Interviewer: What is the target, and where does the antibody sit on it?

Designer: It is YgiN, a bacterial quinol monooxygenase. The site is a mostly helical surface bordered by strands. All structures and binding outcomes here are computed predictions, not measurements.

Interviewer: The target sequence is: MAQTSTAPVVRMAELEIDPAQLDAYTALLTEEIEASVRIEPGVLALNAVAVKGSPNQIRILEVYADQAAYEAHLKTPHFLKYKSGTAAMVRSLRLIETDPVMLCSKPGKGADACSPATR

The starting antibody Fv is: VH: EVQLVQSGAEVKKPGASVKVSCKASGYISTYTFAHWVRQAPGQGLEWIGGIFPVYGATYYRRKFQGRVTMTADTSTSTVYMELSSLRSEDTAVYYCARTRYVGGVVELAFFYWGQGTLVTVSS VL: DVQVTQSPSSLSASVGDRVTITCRSSQSHEDDYYPNYLSWYLHKPGKAPQLLIYDASKRASGVPDRFSGSGSGTDFTLTISSLQPEDFATYYCLQYSQFRLTFGQGTKVEIK

In silico complex, binder last:
Amino acid sequence: MAQTSTAPVVRMAELEIDPAQLDAYTALLTEEIEASVRIEPGVLALNAVAVKGSPNQIRILEVYADQAAYEAHLKTPHFLKYKSGTAAMVRSLRLIETDPVMLCSKPGKGADACSPATR
Amino acid sequence: EVQLVQSGAEVKKPGASVKVSCKASGYISTYTFAHWVRQAPGQGLEWIGGIFPVYGATYYRRKFQGRVTMTADTSTSTVYMELSSLRSEDTAVYYCARTRYVGGVVELAFFYWGQGTLVTVSS
Amino acid sequence: DVQVTQSPSSLSASVGDRVTITCRSSQSHEDDYYPNYLSWYLHKPGKAPQLLIYDASKRASGVPDRFSGSGSGTDFTLTISSLQPEDFATYYCLQYSQFRLTFGQGTKVEIK
């Protein structure tokens, strides 16, 4: 019988942004992340950080409910706006597929929300 | 049903510019991309570039960067491609193509195609 | 830039034959959110191209089920299970990822 597991899709994006366009890039990234989390129930987390001391080095931990949620995300108008608007600002992008070891966050009222690693 | 209608054939001299239009004759979402593709005699299909009209973002194949400009008029559902500094090798049929927006997602393949516009560049 | 190579560049076949066309790209993972985002088109002289397959394997509306697509990563295949008279045409794949789009060079399917 085929397995119907909905294992999360977890990725780390590593980006190098043109320093002259970093503010414009960050605005588009912020808009995209905010829209994605608000609109798409299958987008579980999008956490973007800049490397301390190297603000044009962006790291994004991306967590999607399953493969279908990930594929739908890539086709949303808000994601496509971000990709189309930032294409000339990104000097390099590396997408790293990952197997989660542990995904934990606090839900905001002190309760811990941890997901054990899936296969 | 969406139909894409392109402007008529053009004959140009080397060094001139040409502007081809492509109008959707039915409803088409501003979230659909528009693309331009050409086929020179005896050659395959060649993607020139695209535009995302709702945001005005454009993407050109490197070979055409600096010679091509794509624009959109969303109020008339019309997109344009202008190619400048024409050369004889720019003689081709130019097609517009559009993607599809359905169910909250943009399907990125070229679902709708114009009839093509022959541009002939000769001295 | 991504290079996209179709194979074969031409073939001769008879009505009823099974036809297989392959499309290979030079890159599938760098700057690429869309590893399976390849489409197939049919093109006849004097006509606009017609979408057959999108997202590697999904048939467009109205396309007969004799057309199927498969593959992922860098290697993709279009199969016509039983060639019909209207299928003699030139076929193109299109790789689209991160707004870098490249057609294969085409495969001409001719009557034997």
């Amino acid at each position: 019988m085929a397995q119907t597991s909905t294992a999360p899709v977890v990725r780390m994006a590593e980006l190098e942004i043109d320093p002259a366009q970093l503010d414009a890039y960050t605005a588009l990234l912020t808009e995209e992340i905010e829209a994605s989390v608000r609109i798409e129930p299958g987008v579980l987390a999008l956490n973007a950080v800049a490397v301390k001391g190297s603000p044009n080095q962006i790291r994004i931990l991306e967590v999607y409910a399953d493969q279908a949620a990930y594929e739908a995300h890539l086709k949303t108008p808000h994601f496509l706006k971000y990709k189309s608007g930032t294409a000339a600002m990104v000097r390099s992008l590396r997408l790293i597929e990952t197997d989660p070891v542990m995904l934990c966050s606090k839900p905001g009222k002190g309760a811990d929300a941890c997901s054990p690693a899936t296969r | 049903e969406v139909q894409l209608v392109q402007s008529g054939a053009e004959v140009k001299k080397p060094g001139a510019s040409v502007k081809v239009s492509c109008k959707a004759s039915g409803y088409i979402s501003t979230y659909t991309f528009a693309h331009w593709v050409r086929q020179a005699p005896g050659q395959g299909l060649e993607w020139i570039g695209g535009i995302f009209p709702v945001y005005g973002a454009t993407y050109y194949r490197r070979k055409f960067q600096g010679r091509v400009t794509m624009t959109a008029d969303t109020s008339t559902s019309t997109v344009y491609m202008e190619l400048s500094s024409l050369r004889s090798e720019d003689t081709a049929v130019y097609y517009c193509a559009r993607t599809r927006y359905v169910g909250g997602v943009v399907e990125l393949a070229f679902f709708y195609w114009g009839q093509g516009t022959l541009v002939t560049v000769s001295s | 830039d991504v290079q996209v190579t179709q194979s074969p560049s031409s073939l001769s076949a008879s009505v009823g034959d099974r036809v297989t066309i392959t499309c290979r790209s030079s890159q599938s993972h760098e700057d690429d959110y869309y590893p399976n985002y390849l489409s197939w088109y049919l093109h006849k002289p004097g006509k606009a191209p017609q979408l057959l397959i999108y997202d590697a394997s999904k048939r467009a509306s109205g396309v007969p089920d004799r057309f199927s697509g498969s593959g992922s990563g860098t290697d993709f295949t279009l199969t016509i299970s039983s060639l019909q008279p209207e299928d003699f045409a030139t076929y193109y794949c299109l790789q689209y990822s991160q707004f870098r789009l490249t057609f294969g060079q085409g495969t001409k399917v001719e009557i034997k």

How do they meet?

Designer: H: and L: mark the heavy and light chains, target residues have no prefix, and numbering is sequential along each chain. The heavy loops cover K75, P77, L80, K81 and S84. CDR-L1 reaches Y70, L74 and the strand residues L93 and L95, CDR-L2 faces K75, and CDR-L3 lies against L80, K83 and S84. Each variant is built on and compared with the template, the best design so far.

Interviewer: Does H:V105L cost us anything in binding?

Designer: No, it gains predicted binding and becomes the template. Valine at this CDR-H3 position rests only against K75, while leucine also reaches A72 and T76. Its extra carbon probably lets it cover more of the helix. Elsewhere, L:Y33 adds packing against Y70.

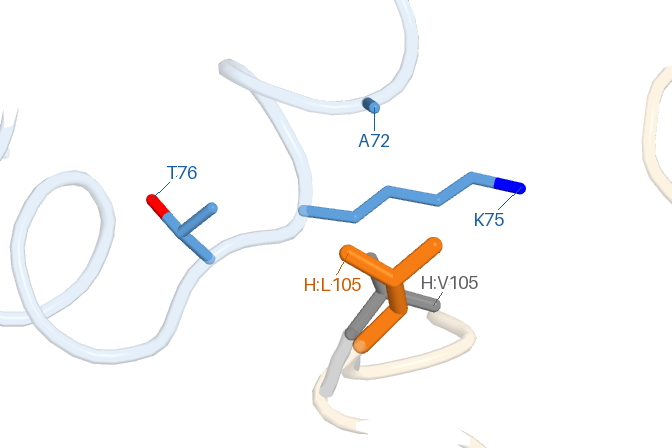
H:V105L beside A72, K75 and T76, with the old side chain gray, the new one orange and target residues blue. Only one of the repeated predictions is pictured each time, with dashes for its possible hydrogen bonds; the description keeps to bonds found in a majority of the models.

Interviewer: Does L:D32T weaken binding?

Designer: No, it is predicted to strengthen it, and the template takes it on. Aspartate and threonine both only graze L95 from CDR-L1, so the contacts don't explain the gain. Removing a negative charge or altering the loop's shape might contribute.

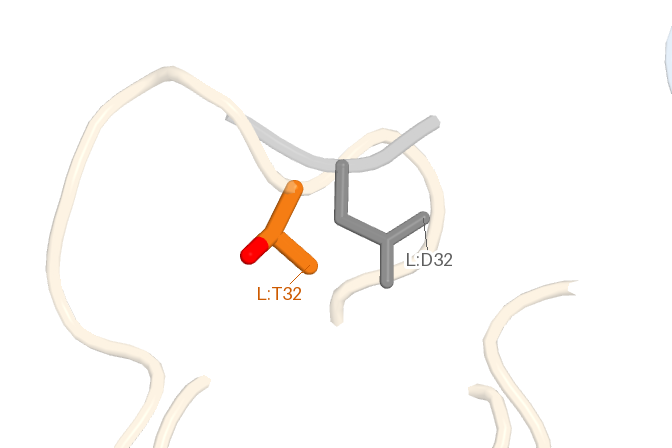
L:D32T, with no target residue close enough to draw.

Interviewer: Is H:V106Y likely to hurt the interaction?

Designer: Yes, it is expected to hurt it badly, so valine stays. Both residues make a backbone-to-backbone hydrogen bond with K75 and touch L80. Tyrosine adds T76 and P77, and L:Y34 gains a hydrogen bond to the L74 backbone. But H:F33 and H:F52 lose L80, and H:L105 loses A72, suggesting that a ring here in CDR-H3 crowds out its neighbors.

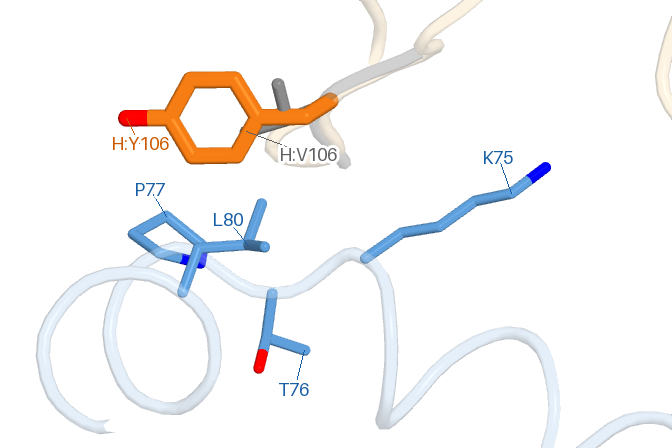
H:V106Y with K75, T76, P77 and L80.

Interviewer: Does L:Y33R/L:F99A cost us any binding?

Designer: Yes, predicted binding is lost, and the template stands. In CDR-L1, arginine keeps the L95 contact but gives up L93 and a backbone hydrogen bond to Y70. In CDR-L3, alanine loses phenylalanine's packing against K83 and S84 and merely brushes A87. Both rings plausibly supply useful surface, but their effects can't be separated.

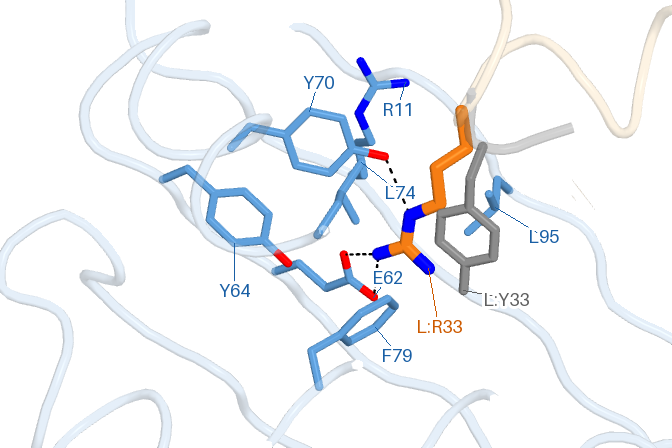
L:Y33R among R11, E62, Y64, Y70, L74, F79 and L95.

Interviewer: Does H:Y59F weaken binding?

Designer: No, modelled binding looks unaffected, and the template keeps tyrosine. Either ring lies against S84 from CDR-H2, so the hydroxyl seems dispensable. L:Y37 loses its contact with K75 at no evident cost.

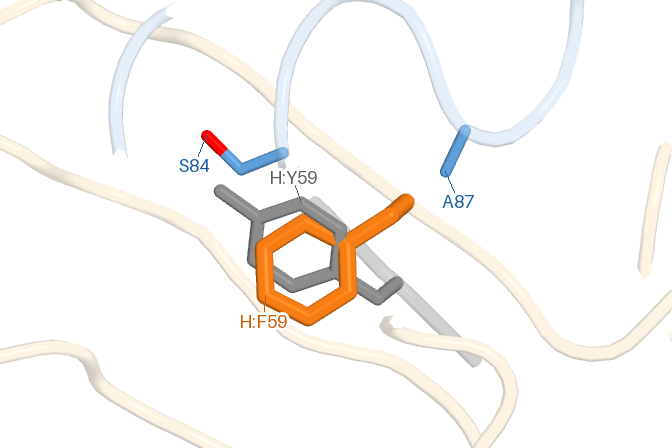
H:Y59F near S84 and A87.

Interviewer: Would H:V106I/L:H29N hurt the interaction?

Designer: No, the predicted interaction stays about the same, so the template is unchanged. Isoleucine preserves the backbone bond to K75 and the L80 contact while adding P77. Neither histidine nor asparagine at L:29 touches the target consistently. A small extension at H:106 appears tolerable, although the substitutions could offset each other.

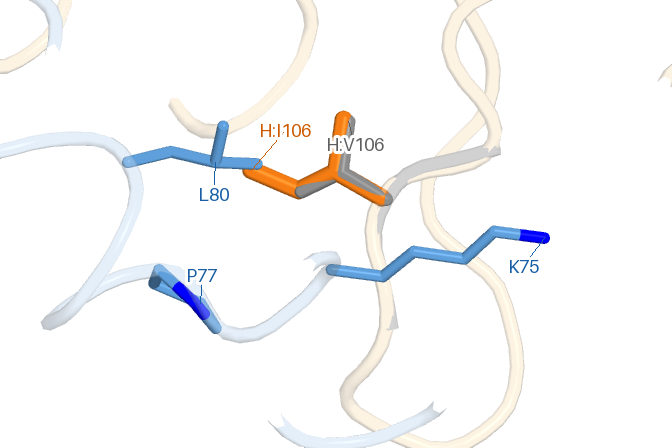
H:V106I with K75, P77 and L80.

Interviewer: Is there a binding cost to H:G104V?

Designer: Yes, computed binding falls, so glycine stays. This CDR-H3 glycine only skims K75 and P77, and valine does little more, also brushing T76. Meanwhile H:A57 loses a contact with S84. Glycine permits backbone shapes that a branched residue resists, and the loop may need one.

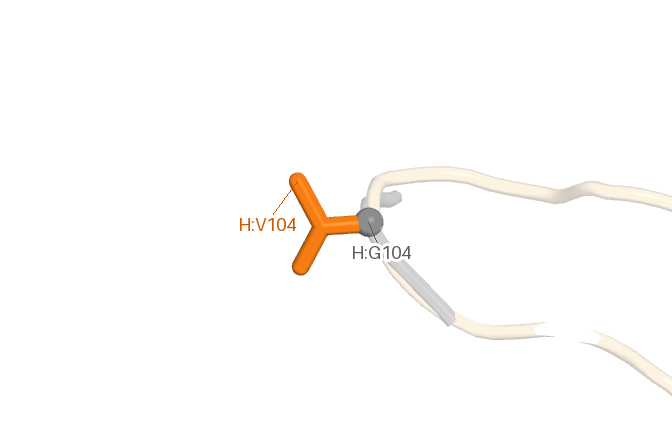
H:G104V, with no target residue near enough to show.

Interviewer: Does H:A57S weaken binding?

Designer: No, predicted binding is about level, and alanine remains. Serine keeps this CDR-H2 position against S84 and adds a hydrogen bond to it. That bond may only repay the cost of taking the hydroxyl out of water.

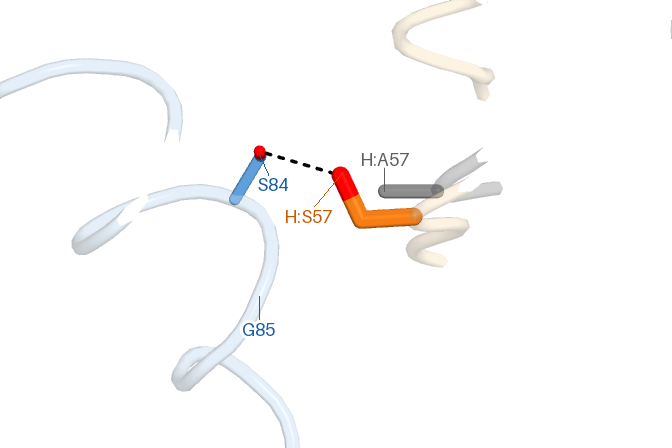
H:A57S beside S84 and G85.

Interviewer: Is H:L105Y likely to harm the interaction?

Designer: Yes, it is expected to, and leucine is retained. Tyrosine meets the same A72, K75 and T76, so the contacts offer no clear cause. A flexible aliphatic side chain may fit this patch better than a rigid ring with a polar tip.

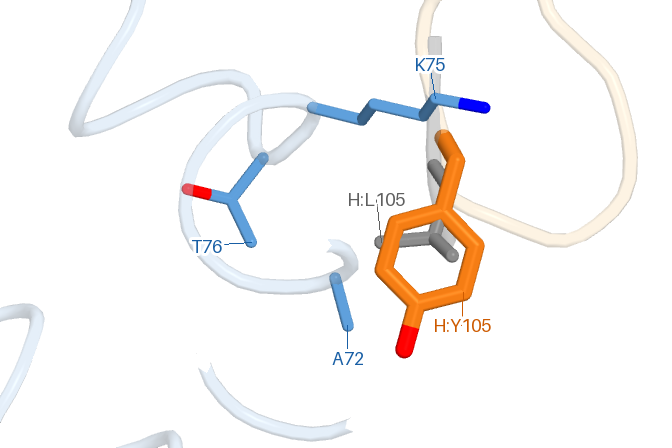
H:L105Y with A72, K75 and T76.

Interviewer: Does H:E107L cost us anything?

Designer: Yes, modelled binding drops, so glutamate stays. It forms a salt bridge from CDR-H3 to K75, whereas leucine hardly reaches that lysine. H:V106 picks up P77, but H:L105 loses T76. The likeliest cause is the missing charge pair, which a hydrocarbon side chain cannot replace.

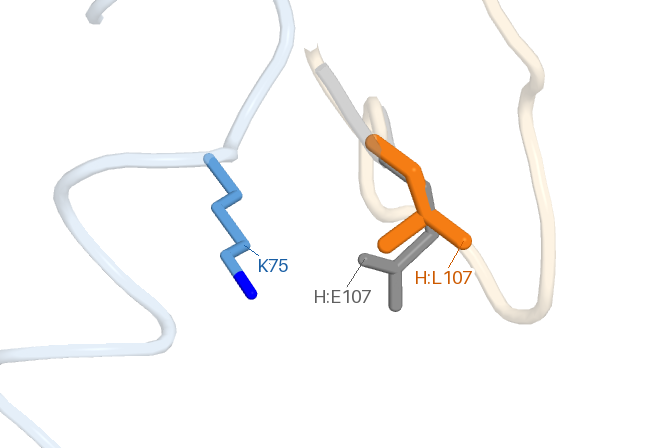
H:E107L beside K75.

Interviewer: Does H:G104Y weaken binding?

Designer: Yes, severely in the prediction, and the variant is set aside. Of glycine's faint contacts with K75 and P77, tyrosine keeps only P77. H:V106 gains P77 and L:Y33 gains K83, while H:L105 loses T76. With valine also unfavorable, I infer that this position serves the loop's shape and has little use for bulk.

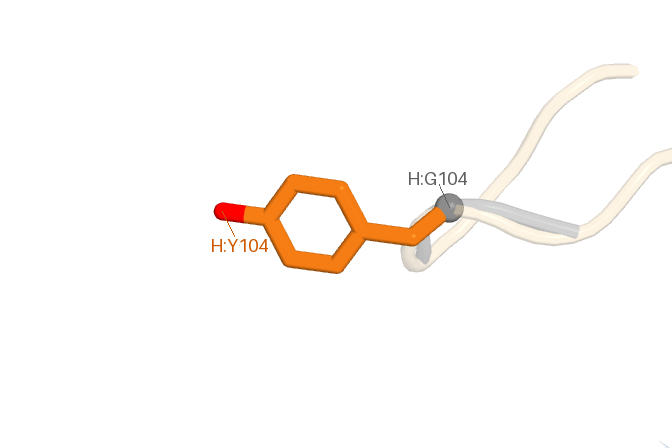
H:G104Y, with no target residue within drawing range.

Interviewer: Would H:Y55R/L:F99I hurt the interaction?

Designer: Yes, it is predicted to, so neither is kept. Arginine in CDR-H2 still lies against K81, but puts a positive charge beside that lysine. Isoleucine trades phenylalanine's K83 and S84 contacts for A87. Elsewhere H:F52 gains S84, L:Y33 gains K83 and L:Y34 hydrogen-bonds to E71. Charge repulsion, lost ring packing or both could outweigh those additions.

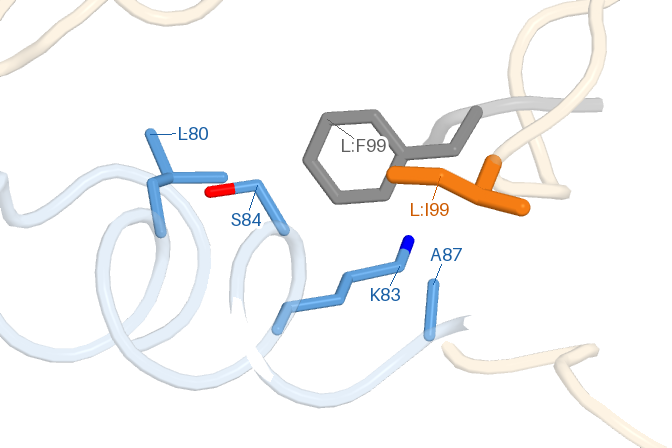
L:F99I among L80, K83, S84 and A87.

Interviewer: Do we give up any binding with H:Y31Q?

Designer: No, predicted binding holds, though the template keeps tyrosine. Glutamine also rests on P77 from CDR-H1, so this contact apparently doesn't require a ring. L:Y33 loses its L93 contact without a clear penalty.

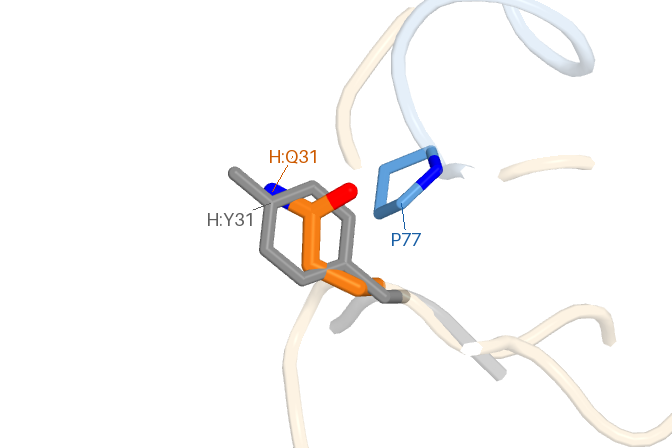
H:Y31Q beside P77.

Interviewer: Does H:Y101L/H:L105I weaken binding?

Designer: Yes, computed binding is far weaker, and the template stands. Leucine at H:101 loses tyrosine's contact with P77 and finds no steady replacement. Isoleucine at H:105 holds A72 and K75 but drops T76, and H:A57 comes away from S84. Shorter reach at both CDR-H3 positions may be responsible, but neither substitution is tested alone.

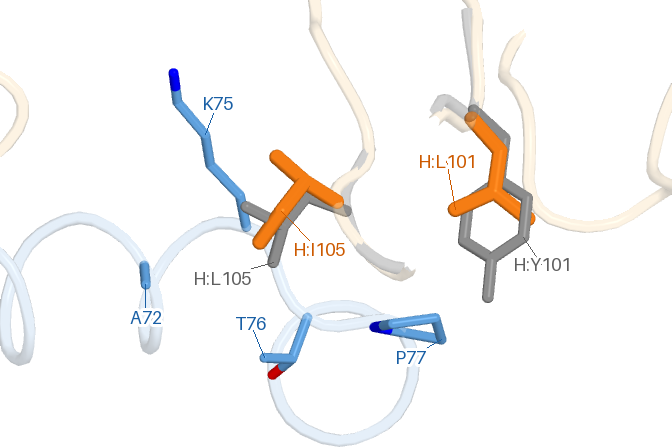
H:Y101L/H:L105I with A72, K75, T76 and P77.

Interviewer: Is H:A57I likely to hurt the interaction?

Designer: No, it is expected to help, and it enters the template. Alanine touches only S84, while isoleucine spans K81, S84 and G85. Since serine's hydrogen bond makes little difference, broader nonpolar coverage of the helix is the probable benefit.

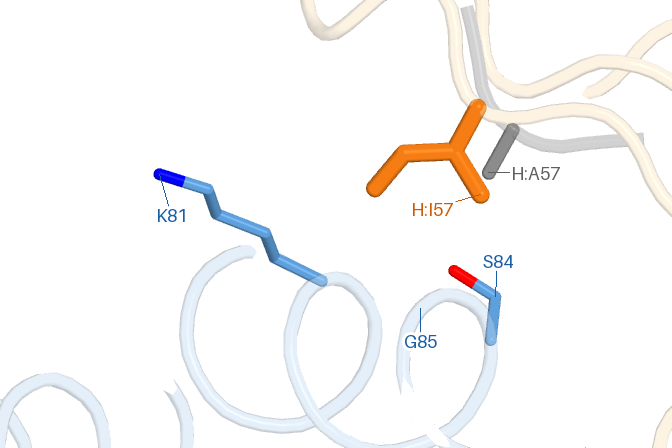
H:A57I with K81, S84 and G85.

Interviewer: Does H:V106I/L:Q98D cost us any binding?

Designer: No, it gains predicted binding, and both are carried forward. Isoleucine again adds P77 while keeping L80 and the backbone bond to K75. In CDR-L3, glutamine has no steady contact, whereas aspartate forms a salt bridge with K83. H:E107 also gains packing against K75, and L:E30 makes a backbone-to-backbone hydrogen bond with L95. The neutral result for H:V106I/L:H29N points toward the salt bridge as the cause, but no variant isolates it.

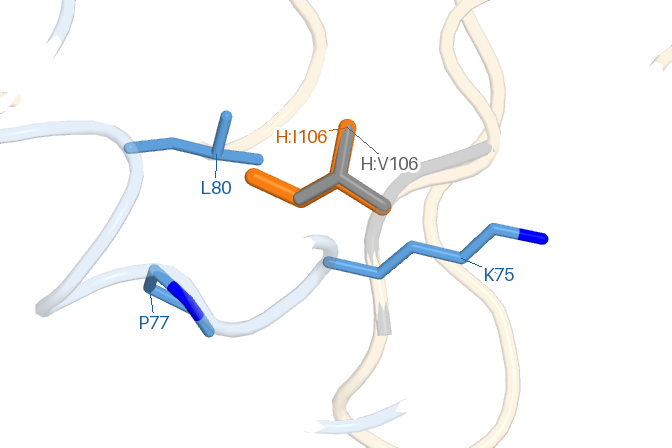
H:V106I beside K75, P77 and L80.

Interviewer: Which design is best overall?

Designer: That last variant, which is predicted to bind far better than the start, with a confidently modelled interface. It carries H:A57I/H:V105L/H:V106I/L:D32T/L:Q98D.

Its sequence is: VH: EVQLVQSGAEVKKPGASVKVSCKASGYISTYTFAHWVRQAPGQGLEWIGGIFPVYGITYYRRKFQGRVTMTADTSTSTVYMELSSLRSEDTAVYYCARTRYVGGLIELAFFYWGQGTLVTVSS VL: DVQVTQSPSSLSASVGDRVTITCRSSQSHEDTYYPNYLSWYLHKPGKAPQLLIYDASKRASGVPDRFSGSGSGTDFTLTISSLQPEDFATYYCLQYSDFRLTFGQGTKVEIK

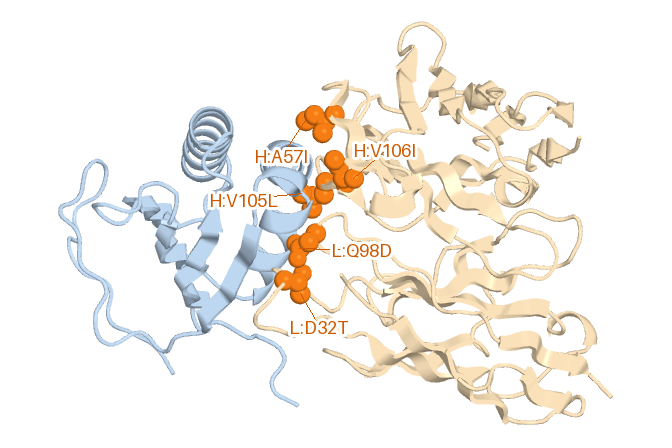
The whole final complex, with the target pale blue, the binder pale orange and side chains that differ from the start as orange spheres.

Interviewer: So what does this target want from a binder?

Designer: The predictions favor well-fitted nonpolar side chains along the stretch from A72 to G85. That means leucine at H:105 across A72, K75 and T76, isoleucine at H:57 across K81, S84 and G85, and valine or isoleucine at H:106, whose backbone bonds to K75. H:F33, H:F52 and H:L108 surround L80, though no variant changes them.

They also favor acidic partners for the target's lysines: glutamate at H:107 for K75 and, less certainly, aspartate at L:98 for K83. Glycine at H:104 and threonine at L:32 are preferred despite scarcely touching the target.

The rings at L:Y33, L:F99, H:Y55 and H:Y101 look worth keeping, although that evidence comes from paired substitutions. H:31 and H:59 are more forgiving, accepting glutamine and phenylalanine respectively.

The predictions argue against bulk at H:104, tyrosine at H:105 or H:106, removing the charge at H:107 and, tentatively, placing a positive charge beside K81. Added contacts alone are a poor guide, because a larger residue can touch more of the target while its neighbors touch less.